Interviewer: The target is a FAS1-like dehydratase domain-containing protein from Actinomycetes: MKTQSEAVEKSYAAARASIGKRHRTLLGTVTEKEFQRFAYAIGDQNDVYLDAEAARAAGHQQTVAPPLFLTSLMTWEPGPPENSLRPDGAGRTELGEVPLEGLRLMGAGQDLEFHADVIDGLEVWMELSVDDVQLKSGPSGSLLLLHLLRRYFDGDERLLVTCRETFIAR

The starting minibinder is: MIEVAKLISKFRDAHHELERLKSEGVDDEEILRKPKKLAKKYKELLKEHGADVGDNGSIRIGFFN

A model of the two together, with the target as the first chain:
């Protein structure tokens, strides 16, 4: 029904309307077993993730999650398989309020800030917002440059991690 | 990538130690030497893998870094 350019322009309008709107999602409670499994999966068995005594010797109060643990959580968030995935494999939850029907997504970068240790027992909320969106012309036609902000908080509103993501949608 | 994630982990470890020592008032160059050397090493390796490290320990991963 819609041309690719029309799909891009529809998504652009929706993303423009969403700028500044913030949406929080409960990701769950961090467990030591989970972030240790992640550490093993990435091949980084740093003792501060695995051994409380080693973590304390390094200046932490307890074992801590690897730096990328929270931003990796989208892979375990529940949802219907077809409704949770786009044709390019990106989950719907990652993009929240922006309708991207008929578009393919490609990641174009991340900027990560680390504000506090992520430890066992934290209830984690992820706040998603659209910081900016740009409509661009490329060799293959129109595309969107979508700038997202994710802020991860614990249950006491303490900021843990900030992630600014850039996506190309076309 | 898994390799970038591991390098980030190693950089953050060295950075955390350096920040901790500085927050405790340690300015002894011998004590600071090892975490400084490790932080510099992993910052350079990260750059080789397309990730830039900011002054505050932030990390930018992208197609052009």
């Amino acid at each position: 029904m819609k041309t690719q350019s029309e799909a891009v322009e529809k998504s652009y309008a929706a993303a423009r309307a969403s700028i500044g709107k913030r949406h929080r999602t409960l990701l769950g409670t961090v467990t030591e077993k989970e972030f240790q499994r992640f550490a093993y999966a990435i091949g980084d068995q740093n003792d501060v993730y695995l051994d409380a005594e080693a973590a304390r010797a390094a200046g932490h109060q307890q074992t801590v999650a690897p730096p990328l643990f929270l931003t990796s959580l989208m892979t375990w968030e529940p949802g219907p398989p077809e409704n949770s995935l786009r044709p390019d494999g990106a989950g719907r939850t990652e993009l929240g309020e922006v309708p991207l029907e008929g578009l393919r997504l490609m990641g174009a970068g991340q900027d990560l800030e680390f504000h506090a240790d992520v430890i066992d027992g934290l209830e984690v909320w992820m706040e998603l917002s659209v910081d900016d969106v740009q409509l661009k012309s490329g060799p293959s036609g129109s595309l969107l440059l979508l700038h997202l902000l994710r802020r991860y908080f614990d249950g006491d509103e303490r900021l843990l991690v900030t992630c600014r993501e850039t996506f190309i949608a076309r | 990538m898994i390799e970038v994630a591991k390098l980030i982990s190693k950089f953050r470890d060295a950075h955390h130690e350096l920040e901790r020592l500085k927050s405790e008032g340690v300015d002894d160059e011998e004590i600071l030497r090892k975490p400084k050397k490790l932080a510099k090493k992993y910052k350079e390796l990260l750059k080789e893998h397309g990730a830039d490290v900011g002054d505050n320990g932030s990390i930018r991963i992208g197609f052009f870094n």

All structures and outcomes here are computed, not measured, so real binding may differ.

Assume the binder receives I59V. Is binding predicted to drop?

Designer: No, it is predicted to rise, and this becomes the incumbent, the best design so far. On the binder's second strand, valine keeps isoleucine's backbone hydrogen bond with target L112 and its packing against target F114. The smaller side chain may simply fit more easily.

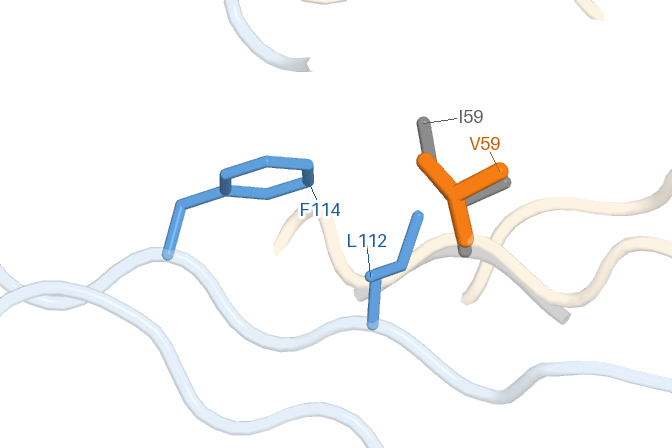
I59V beside target L112 and F114, with the old side chain gray, the new one orange and target residues blue. The close-ups each come from a single predicted structure, whose polar contacts are dashed; some don't hold up in repeat predictions, and the text doesn't count them.

Interviewer: Does R12Y bind more tightly or more loosely than the incumbent?

Designer: Far more loosely, by prediction. Arginine, on the binder's first helix, lies against target P67 and F114. With tyrosine, the binder cannot be placed reliably. Perhaps a rigid ring suits that surface less than a flexible chain does.

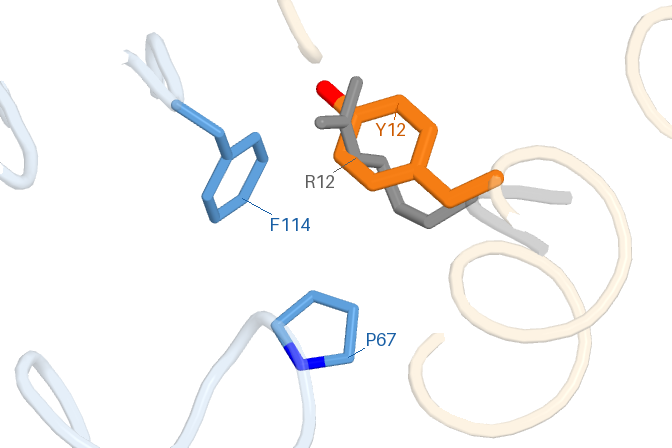
R12Y with target P67 and F114.

Interviewer: Does D13V+F63Y improve the fit at the interface?

Designer: Yes, predicted binding improves, and both are kept. On the first helix, aspartate only grazes target N46 and V48, whereas valine rests against N46. The loop tyrosine retains phenylalanine's contacts with target G107, A108 and G109, and adds packing and a hydrogen bond to Q110. Neither mutation can be credited alone.

Elsewhere, binder K10 gains a salt bridge with target D44, and binder R20 a hydrogen bond to target A58's backbone. Binder S9 trades hydrogen bonds to target D44 and Y49 for packing against D44.

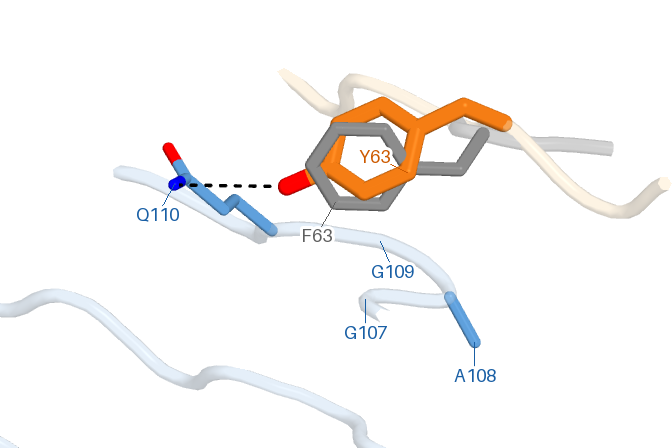
F63Y with target G107, A108, G109 and Q110.

Interviewer: Does R20L+V59I make the binder stick better?

Designer: No, predicted binding is much worse, with no dependable placement. Leucine's side chain cannot replace arginine's hydrogen bond to target A58, and isoleucine restores bulk beside target L112 and F114. Either could contribute.

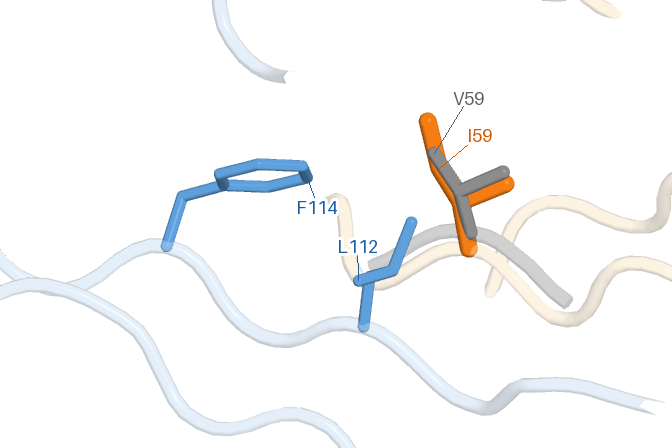
V59I with target L112 and F114.

Interviewer: Would D55E+S58T bind less well than the incumbent?

Designer: Yes, far less well in the prediction. Binder loop position 55 has no lasting target contact either way. On the second strand, serine skims target L112 and E113, while threonine packs against E113, and binder I61 gains contact with L112. These contacts don't explain the loss.

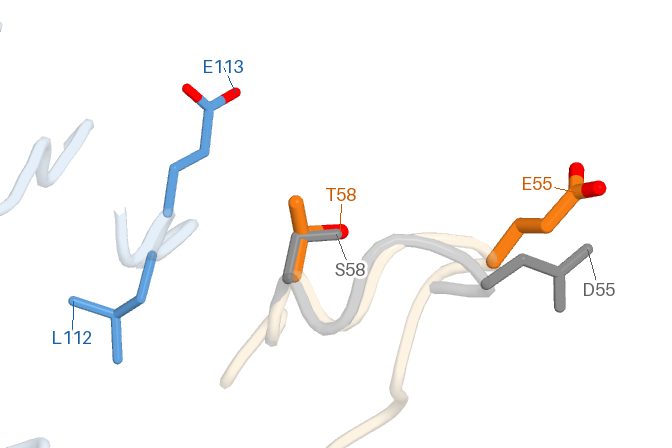
D55E+S58T with target L112 and E113.

Interviewer: Does I61V bring stronger binding?

Designer: No, modelled binding weakens. This strand position keeps its backbone hydrogen bond with target Q110, but binder Y63 loses its own hydrogen bond to Q110 and its packing against target G107 and A108. Isoleucine's extra carbon may help position the neighbouring loop.

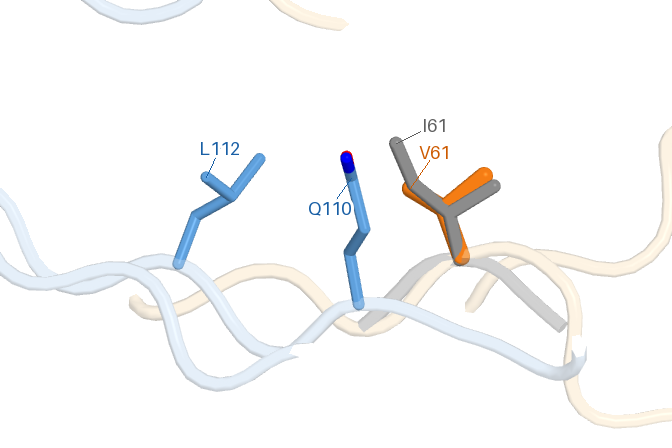
I61V with target Q110 and L112.

Interviewer: Suppose R12Y goes into the present incumbent. Is binding predicted to drop?

Designer: Yes, it is. This time tyrosine contacts target P67 and F114, as arginine does. Binder S9 leaves P67 and hydrogen-bonds to target D44 and Y49, while binder K6 reaches target I42. The ring may nudge the helix into a less favorable position despite those additions.

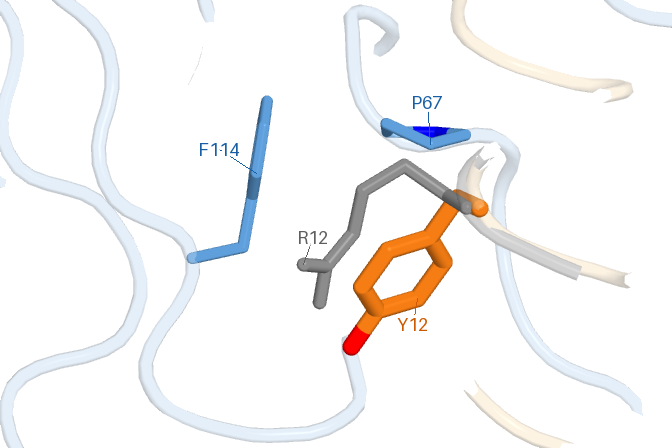
R12Y with target P67 and F114.

Interviewer: Is binding tighter or looser with R60H?

Designer: Neither; it is predicted to be about the same, so arginine stays. Both residues pack against target D111 from the second strand. Histidine adds hydrogen bonds to D111 and the backbone of target Q110, but these may only repay the cost of displacing water.

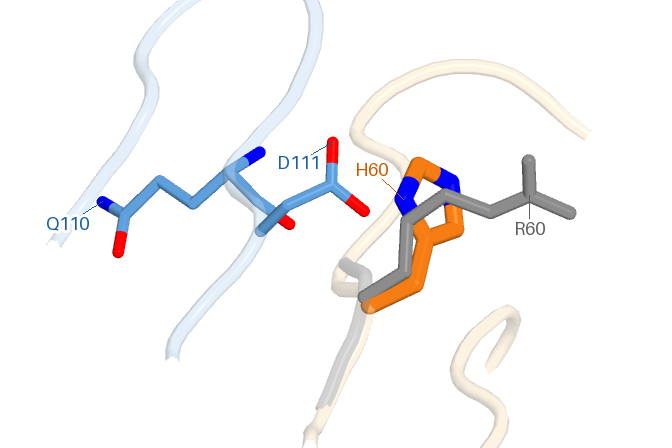
R60H with target Q110 and D111.

Interviewer: Does F64Y improve complementarity?

Designer: No, computed binding is essentially unchanged, and phenylalanine stays. In the binder's loop, it sits against target A108, which tyrosine only brushes. Binder Y63 also loses its hydrogen bond to target Q110, so that bond alone seems not to be decisive.

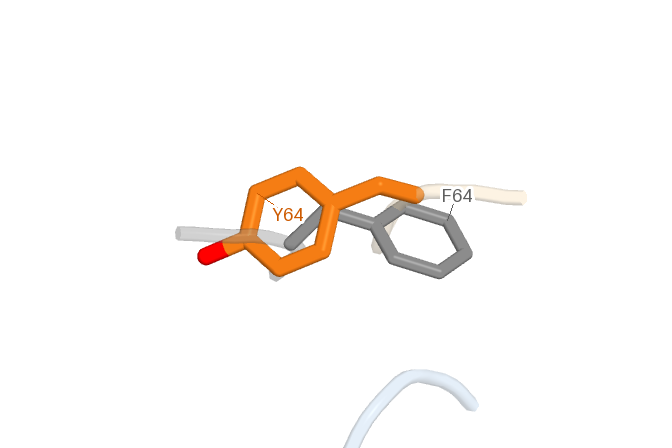
F64Y, with the old binder laid onto the new pose and no target residue near enough to draw.

Interviewer: Does K6R+V59L help the binder hold on?

Designer: No, predicted binding falls sharply. On the first helix, arginine adds target I42 to lysine's contact with G43. Leucine keeps the backbone bond and packing with target L112 but loses F114. Among other shifts, binder A5 meets target L68 and binder S9 leaves target P67. Losing F114 is a plausible cause, though this round doesn't separate the mutations.

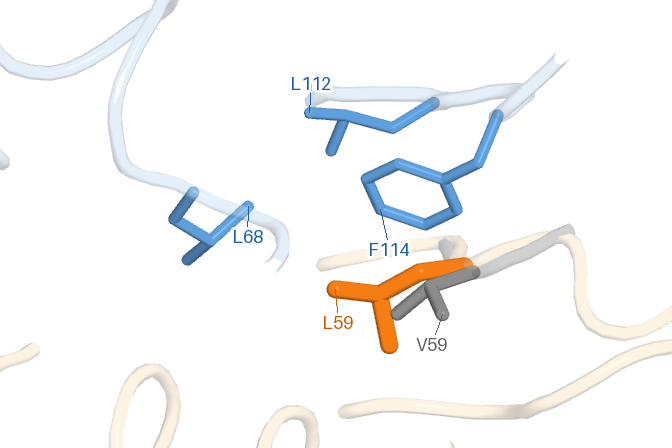
V59L with target L68, L112 and F114.

Interviewer: Would V59R+F64Y bind less well?

Designer: Yes, it is expected to bind far less well, and no trustworthy arrangement emerges. F64Y, beside target A108, is about neutral alone, which points to V59R. A long, charged side chain probably cannot fit where valine meets the hydrophobic target residues L112 and F114.

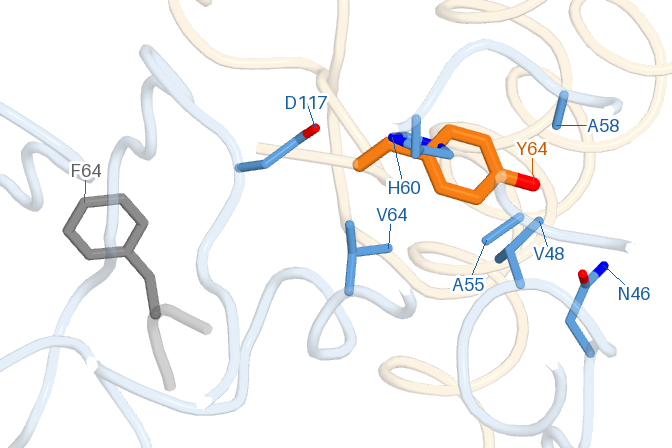
F64Y, with the variant laid onto the earlier design's pose and target residues including N46, V48, A58 and H60.

Interviewer: Does I8F+R12I strengthen binding?

Designer: No, predicted binding weakens greatly, leaving the binder's position uncertain. In the incumbent's first helix, I8 contacts target P67 and L68, and R12 contacts target P67 and F114. Phenylalanine might crowd that patch, or isoleucine might lack arginine's reach.

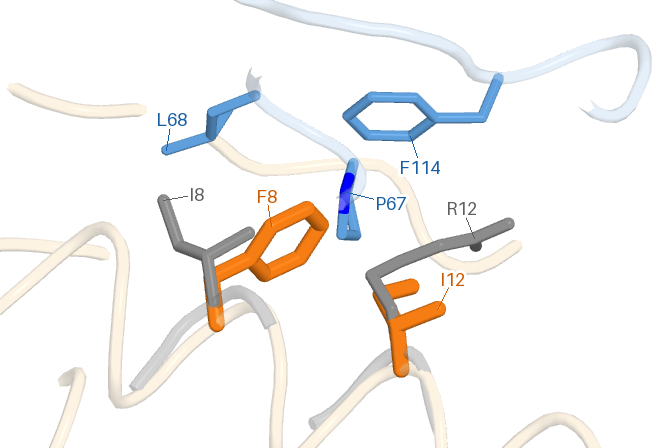
I8F+R12I with target P67, L68 and F114.

Interviewer: Assume I8V is introduced. Is binding predicted to drop?

Designer: No, it is predicted to rise, making this the incumbent. Valine preserves the packing against target P67 and L68, and binder I61 gains contact with target L112. Trimming the helix side chain may let the strand settle closer.

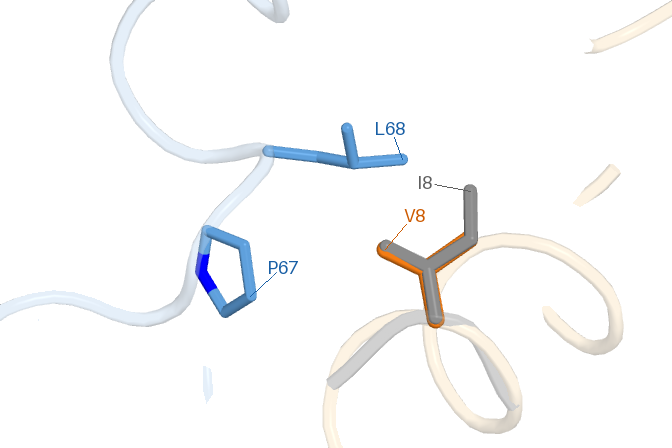
I8V with target P67 and L68.

Interviewer: Does K6R+R12Y bind more tightly or more loosely?

Designer: More loosely, as modelled. R6 again adds target I42 to the G43 contact, and Y12 retains target P67 and F114. However, binder S9 leaves P67, and binder Y63 loses both packing and hydrogen bonding with target Q110. Earlier rounds make tyrosine the likelier cause.

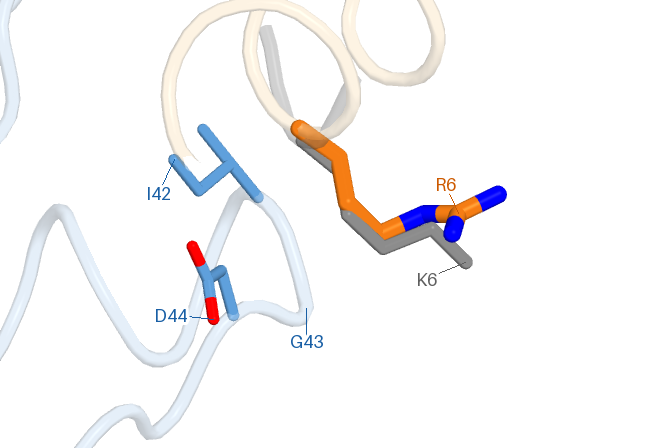
K6R with target I42, G43 and D44.

Interviewer: Does R60H improve the fit in this incumbent?

Designer: No, predicted binding stays about level, so R60 remains. Histidine keeps the packing against target D111 and adds a hydrogen bond to it, again without evident benefit.

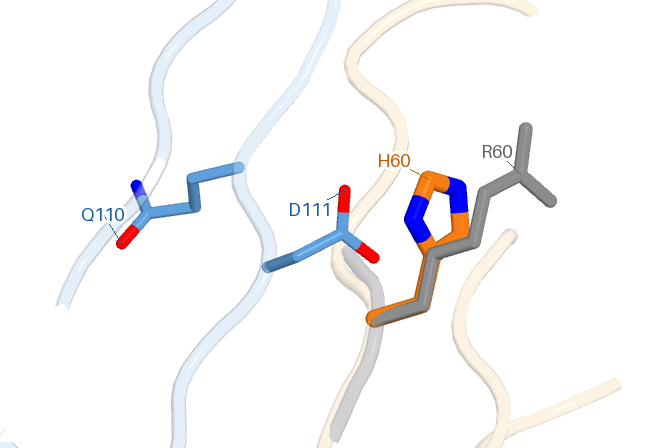
R60H with target Q110 and D111.

Interviewer: Does K6R alone make the binder stick better?

Designer: No, computed binding stays roughly where it is, and lysine is retained. Arginine touches target I42 as well as G43 to no clear advantage. This implicates R12Y in the loss when the two are paired.

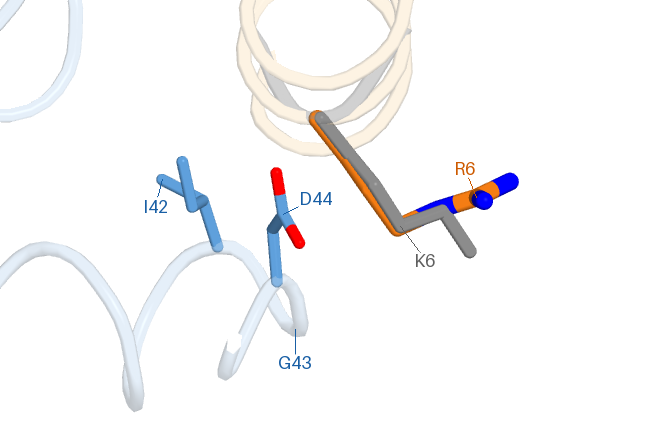
K6R with target I42, G43 and D44.

Interviewer: Which design is best overall?

Designer: The one carrying I8V+D13V+I59V+F63Y. It is predicted to bind far better than the starting design, with a confidently modelled interface. Its sequence is: MIEVAKLVSKFRVAHHELERLKSEGVDDEEILRKPKKLAKKYKELLKEHGADVGDNGSVRIGYFN

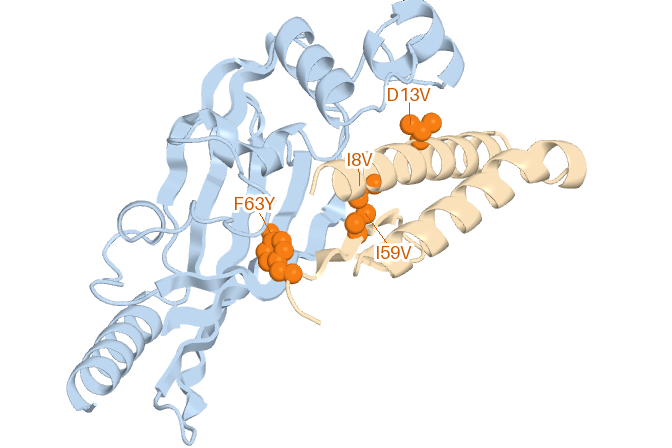
The final complex, with the target pale blue, the binder pale orange and side chains that differ from the start as orange spheres.

Interviewer: What does this target want from a binder?

Designer: The predictions favor a strand that pairs with the target's backbone, binder V59 with target L112 and binder I61 with target Q110. Size matters by position: valine beats isoleucine at 59, beside target F114, while isoleucine beats valine at 61. In the following loop, aromatic Y63 and F64 cover target M106 through Q110.

On the binder's helix, they favor compact V8 against target P67 and L68, and long, flexible R12 across P67 and F114. Binder I2 and A5 meet target I42, positive K10 pairs with target D44, and binder H16 hydrogen-bonds to target A58's backbone. Binder V13 rests on target N46, though its support comes only jointly with Y63.

The predictions argue against tyrosine at binder position 12 and, from paired mutations, leucine or arginine at 59. They also disfavor R20L+V59I, D55E+S58T and I8F+R12I. Extra contacts at binder positions 6 and 60 bring no clear predicted gain, so matching side-chain size to the hydrophobic surface appears to matter more than collecting contacts.